# Substitutions in a nanobody against a dinitrogenase iron-molybdenum cofactor protein

Target, from Eubacteriales (possibly one domain of the protein): MKIAVTYENEQIFQHFGHCEAFKVYEVENSKVLSSQVVGTGGSGHEALAVFLKNLGVETLICGGIGGGARTALAQAGIELYPGASGNADEAVDALLKGNLAYDPDTMCNHHHEGGEHSCHGHGGSCSH

Starting nanobody: QVQLVESGGGLVQPGGSLRLSCAASGFPVSGALMTWVRQAPGKGPEWIADIILRLPTYRDDSTKGRFTISRDNAKNTLYLQMTSLKPEDTALYYCTARIGIPSLGPEPVEYRGPGTQVTVSS

Predicted complex (target, then binder):
Amino acid sequence: MKIAVTYENEQIFQHFGHCEAFKVYEVENSKVLSSQVVGTGGSGHEALAVFLKNLGVETLICGGIGGGARTALAQAGIELYPGASGNADEAVDALLKGNLAYDPDTMCNHHHEGGEHSCHGHGGSCSH
Amino acid sequence: QVQLVESGGGLVQPGGSLRLSCAASGFPVSGALMTWVRQAPGKGPEWIADIILRLPTYRDDSTKGRFTISRDNAKNTLYLQMTSLKPEDTALYYCTARIGIPSLGPEPVEYRGPGTQVTVSS
């Protein structure tokens, strides 16, 4: 199966809709067999969901994500693990061991509360 | 509150079949590493199989090909289909779950059910 992570500089990228690369992992028997960084060639949640579907991705680990993106990924049949952060390779390993810290209720929107690093107030929609 | 409750155990003849269930509440099985473990009296635990995402892994050579792990995300339930049962399969069977979501705490935690007894005897 294929697992993707929103990716920048070894880290999980926090803005799904603005993601310029994914790291795509081939997984079998709960082990990573290989991985590849793949450029998206564009942005926007509908285009990115189609891109992932065409790569045969079944599972996505990401940081912040909006409602439109969730809908697009669900329509593409992609299982979502949002609200993660840190090293991309470590996140995939943690997911396979049941150790990934993620938040199924993570929201990225223009009315971000808490933190002070709102998606729109700091130069990007979900940049935290 | 997290809860795991196993069922489907009982007395069965050699060569028989059973399907064990592990009903989960307080977290989604789809997001967890789910495991079947067995323990016979006077023995250590034996890890039979685990499942994460759609990826089963079978850990015990003596049950490979006879036991199948699966789950139903809509029913939030883990299963162990057992066939060709042998007296050596007599044990307490229990499930475990490992998951890392904020509503359950700051770190991933492992949960264990009380188990269901399987007895294979003529």

The target site combines strand residues, including M1, V27, E79 and Y81, a helical stretch at L95 to K97, and loop residues, including S30, E58 and G98 to Y102. Numbering is sequential along each chain and follows no antibody scheme. All structures and binding outcomes here are computed, and none is measured.

Each mutant is built on and compared with the working design, the best so far. Initially this is the starting nanobody, which cannot be placed reliably on the target.

## I52Q + L53I

Binder I52 and L53 are hydrophobic CDR2 residues with no assignable contacts yet. Computed binding goes down. The mutant also lacks a reliable pose, so contacts cannot explain the loss.

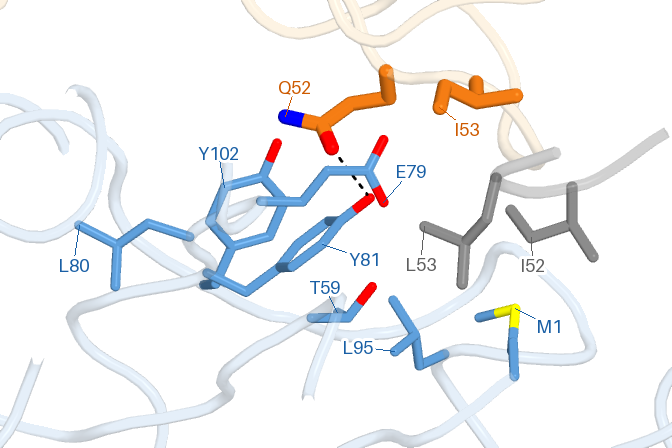
I52Q and L53I near target M1, Y81 and L95, with old side chains gray, new ones orange and target residues blue. The close-ups each come from a single predicted structure, whose polar contacts are dashed; the text goes by what most predictions agree on, which may be fewer bonds.

## I101V

This substitution shortens a CDR3 side chain whose partners are undefined. The mutant comes out behind in the prediction. Its placement remains uncertain, leaving the cause open.

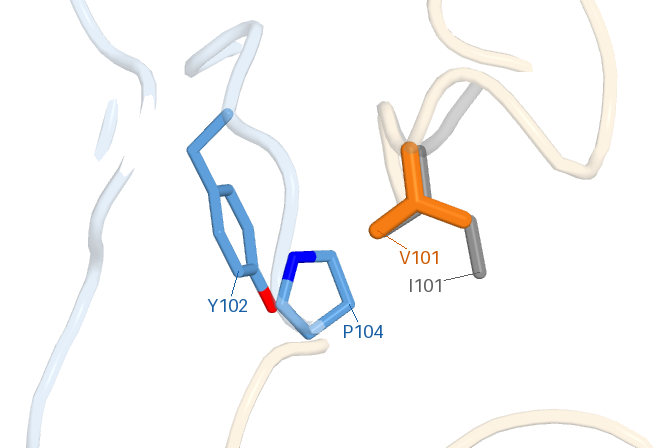
I101V beside target Y102 and P104.

## G100R

A long, positive arginine replaces a CDR3 glycine with no established contacts. Computed binding is about unchanged, and the substitution is not kept. This arginine alone does not settle the pose.

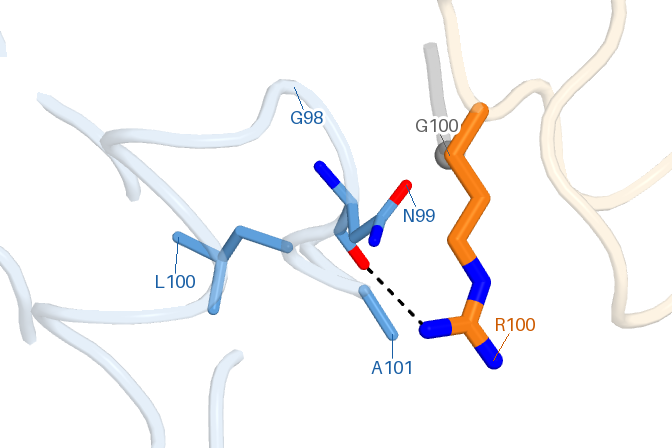
G100R beside target G98 to A101.

## T57I + R98E

Binder T57 in CDR2 loses its hydroxyl, and R98 in CDR3 reverses charge; neither has a known partner. Computed binding falls. No dependable complex emerges to show which substitution is responsible.

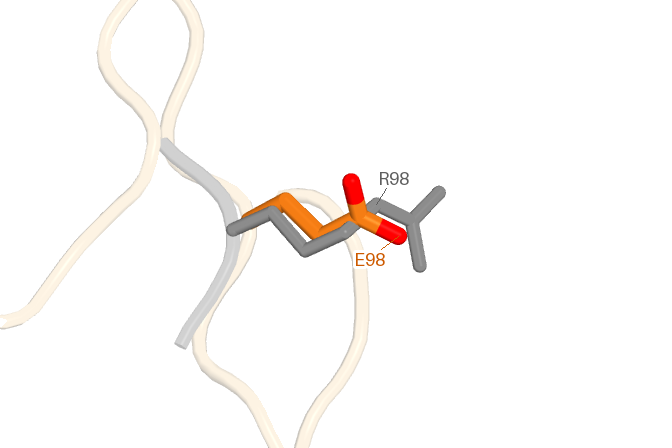
R98E, with the old binder laid onto the new pose and no target residue close enough to draw.

## G31R + G100R

Arginines replace glycines in CDR1 and CDR3 of the still unplaced binder. The pair comes out ahead in the prediction and becomes the working design.

A defined pose now appears. Binder R31 forms a salt bridge with target E79, hydrogen-bonds to the L80 backbone and rests against Y81. Binder R100 lies against target Y102 and hydrogen-bonds to its backbone. Since G100R alone changes little, G31R is probably decisive, though it may need R100. Arginine seems suited to this patch, offering a charged tip to the acid and a long stem to the aromatic ring.

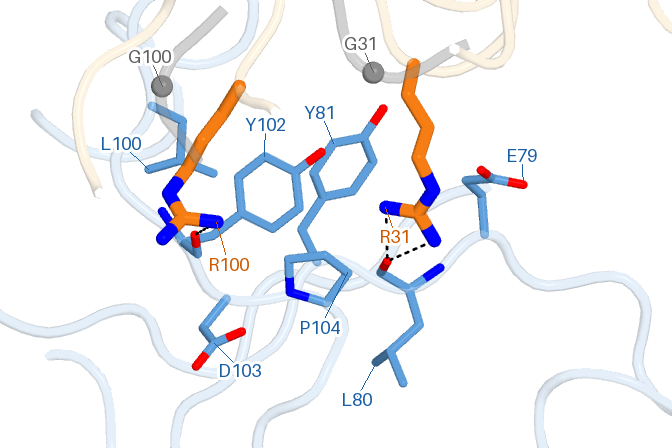
G31R and G100R with target E79, L80, Y81 and Y102.

## I52L + P106L

Binder I52 sits against target L96, while P106 in CDR3 grazes target A101. Computed binding drops sharply, and the pose becomes unreliable. Leucine's different branching may spoil the fit, or losing proline may loosen CDR3; the pair does not separate these possibilities.

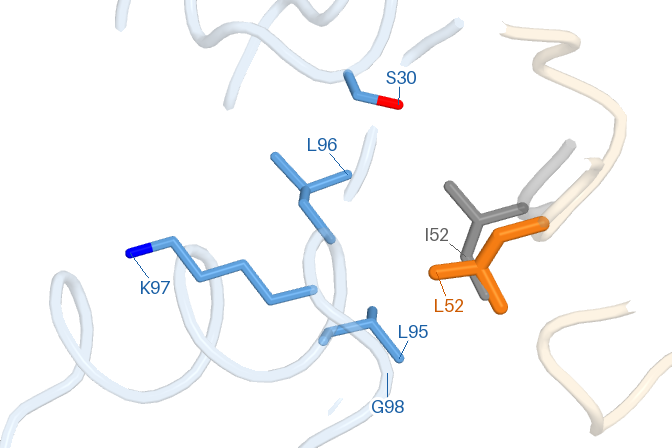
I52L near target S30 and L95 to G98.

## L33E + P108S

Binder L33 in CDR1 brushes target K97 and G98, and P108 in CDR3 rests on target N99. The mutant comes out far behind in the prediction, with no dependable placement. Partly burying a charge or losing the proline's packing could each be costly.

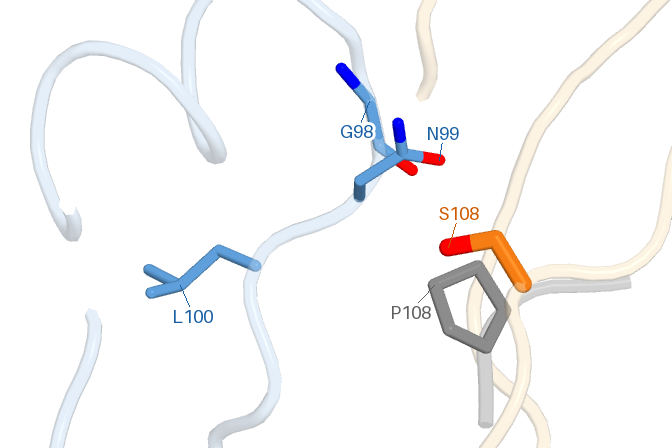
P108S near target G98, N99 and L100, with the mutant laid onto the earlier pose.

## L55H

In CDR2, binder L55 nestles against target M1 and V27. With histidine there, computed binding goes down steeply and the defined pose is lost. This single substitution suggests that the nonpolar patch suits an aliphatic side chain much better than a polar ring.

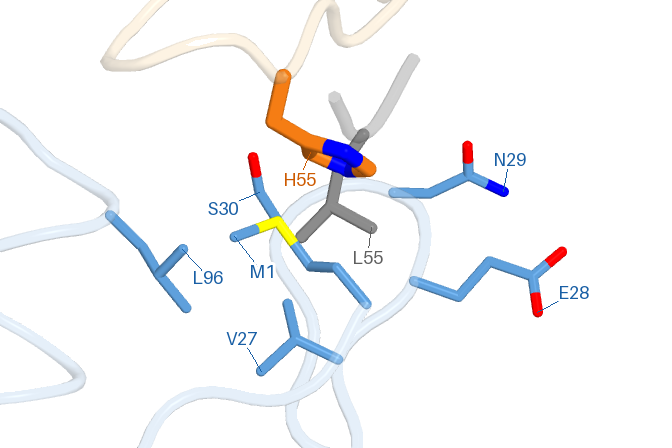
L55H beside target M1, V27 and L96.

## P102K + V109T

Within CDR3, P102 leans on target P104, whereas V109 has no lasting contact. Computed binding goes up, and both substitutions are carried forward.

Binder K102 hydrogen-bonds to the target G83 backbone, lies along A101 and Y102, and pairs backbone to backbone with Y102. Binder R100 trades its hydrogen bond to target Y102 for one to the N99 backbone, and binder L33 settles against target K97. Proline lacks a backbone NH and restricts loop shape, so replacing it plausibly permits the pairing, although V109T may contribute.

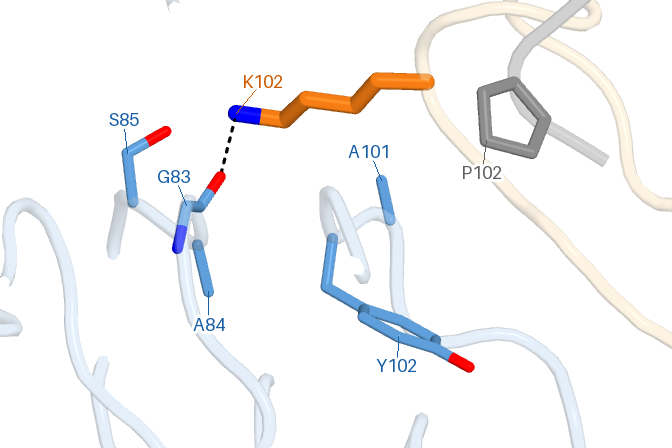
P102K near target G83, A101 and Y102, with the old binder laid onto the new pose.

## I52L + L55N

Binder I52 contacts target L96, and binder L55 covers target M1 and V27. The prediction puts this mutant far behind, without a reliable pose. Asparagine, like histidine, probably serves the nonpolar patch poorly, but I52L could also be responsible.

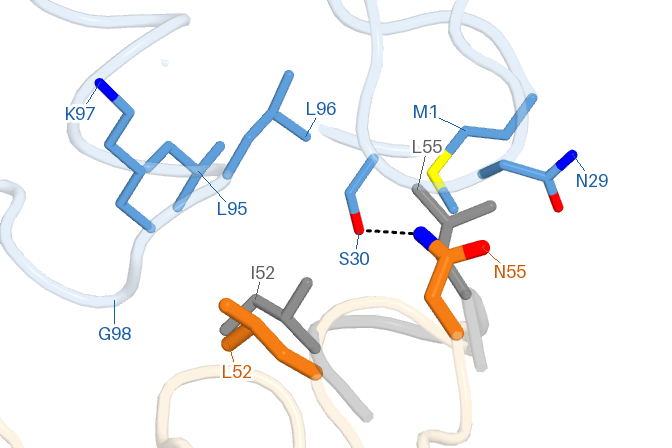
I52L and L55N near target M1, S30 and L96.

## T57Y + R100N

Binder T57 hydrogen-bonds to target S30, while binder R100 runs along target N99 to A101 and bonds to the N99 backbone. Computed binding goes down.

Binder N100 preserves those contacts and adds backbone pairing with target Y102, but binder Y57 only skims target N29 and S30. The lost threonine hydrogen bond is a plausible cause, though the loss of arginine's charge cannot be excluded.

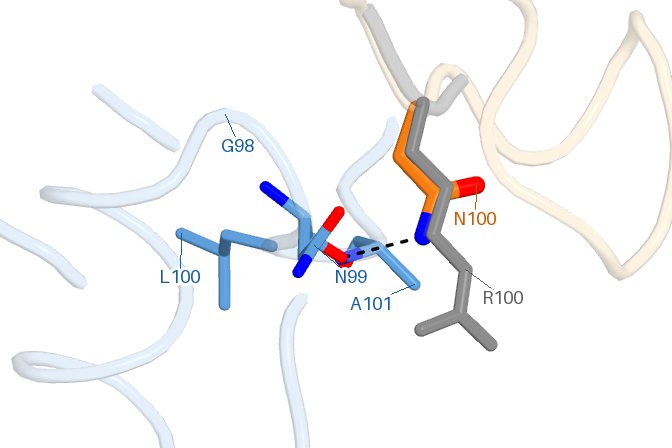
R100N beside target G98 to A101.

## I52M + L53V

Binder I52 meets target L96, and its neighbour L53 fits among target M1, Y81 and L95. A large fall in computed binding follows, and the placement becomes uncertain. Both replacements are hydrophobic, which suggests that length and shape also matter here.

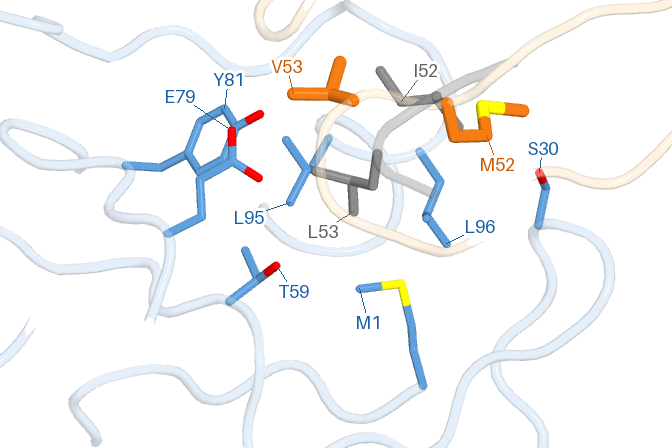
I52M and L53V near target M1, Y81, L95 and L96, with the mutant laid onto the earlier pose.

## S30I + R54E

Binder S30 in CDR1 lightly contacts target E79 and Y81, and R54 in CDR2 forms a salt bridge with target E58. This pair comes out far behind in the prediction and has no trustworthy pose. Charge reversal probably turns attraction to E58 into repulsion, while isoleucine may crowd E79.

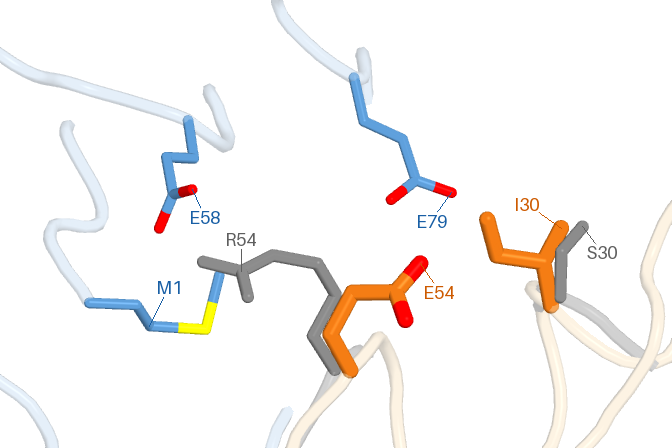
S30I and R54E near target M1, E58 and E79, with the mutant laid onto the earlier pose.

## L53I + I101Y

Binder L53 touches target M1, Y81 and L95, and binder I101 touches target P104. Computed binding declines.

The new I53 also reaches target I3, and Y101 adds target Y102. Hydrogen bonds appear elsewhere, but binder R54 loses its salt bridge to target E58 and binder L33 its packing against target K97. Those losses may outweigh the added contacts.

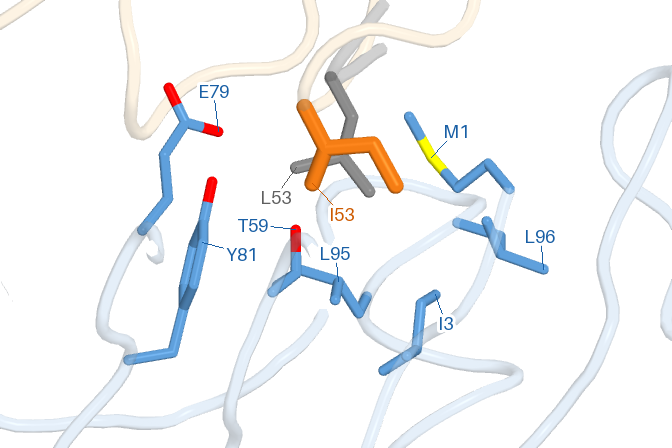
L53I among target M1, I3, Y81 and L95.

## I99E

Binder I99 in CDR3 makes only glancing contact with target G98 and Y102. Glutamate comes out ahead in the prediction and joins the working design.

Its own contacts stay marginal and do not explain the gain. Elsewhere, binder S30 gains a hydrogen bond to target E79, and binder R31 adds packing against E79 and a backbone hydrogen bond with Y81. Binder L33 and L53 lose packing against target K97 and L95, respectively. The benefit may be indirect, through better seating of CDR1.

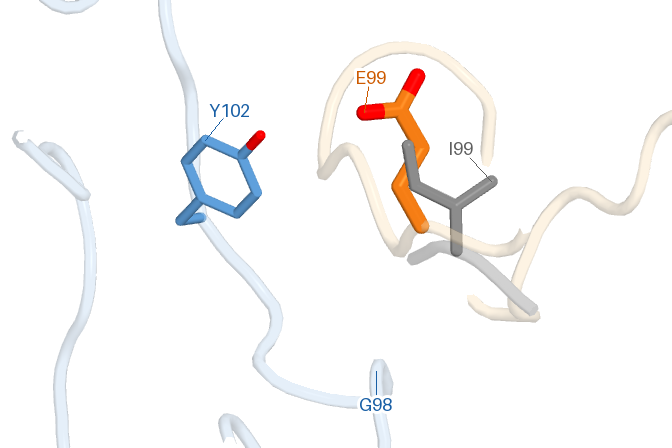
I99E near target G98 and Y102.

## M34L + P106D

Neither M34 in CDR1 nor P106 in CDR3 now touches the target consistently. Computed binding rises, and both substitutions are kept. The new residues also lack steady contacts, while binder L53 regains target L95 and leaves I3. A change in loop conformation is possible, but the contacts give no clear explanation.

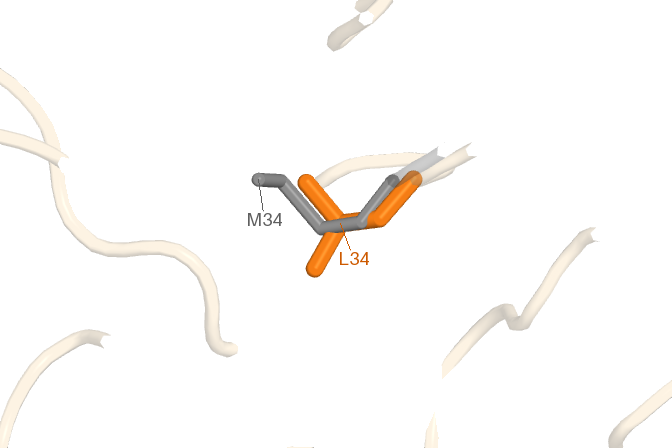
M34L, with no target residue close enough to draw.

## G31R + M34L + I99E + G100R + P102K + P106D + V109T

The best design carries these substitutions and comes out far ahead of the start in the prediction, with a confidently modelled interface.

Final nanobody: QVQLVESGGGLVQPGGSLRLSCAASGFPVSRALLTWVRQAPGKGPEWIADIILRLPTYRDDSTKGRFTISRDNAKNTLYLQMTSLKPEDTALYYCTARERIKSLGDEPTEYRGPGTQVTVSS

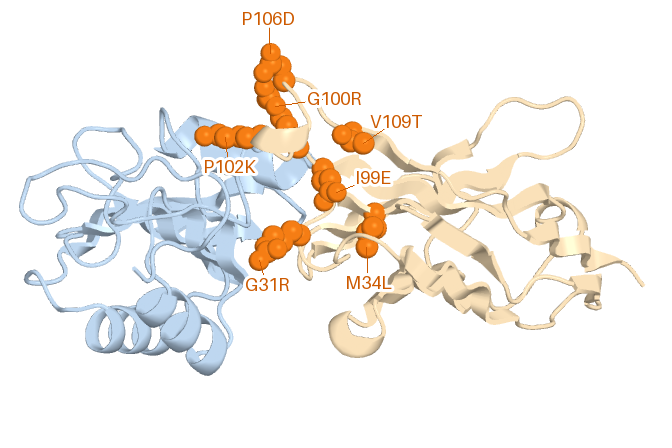
The final complex, with the target pale blue, the binder pale orange and side chains differing from the start as orange spheres.

In CDR1, the predictions favor arginine at binder position 31, against target E79 and Y81, with a small hydrogen-bonding residue at 30. In CDR2, they favor closely fitted aliphatic side chains: I52 on target L96, L53 among target M1, T59, Y81 and L95, and L55 on target M1 and V27. Alongside these, positive R54 pairs with target E58, and the small, polar T57 bonds to target S30.

In CDR3, the preferred R100, I101 and K102 follow the target loop from N99 to P104, with backbone pairing at target Y102. Acidic residues are accommodated at binder positions 99 and 106, which make little or no contact.

The predictions argue against a polar residue at binder position 55. Less certainly, because the evidence comes from paired substitutions, they also disfavor reshaping 52 or 53, an acid at 54, a bulky residue at 57 and proline at 102.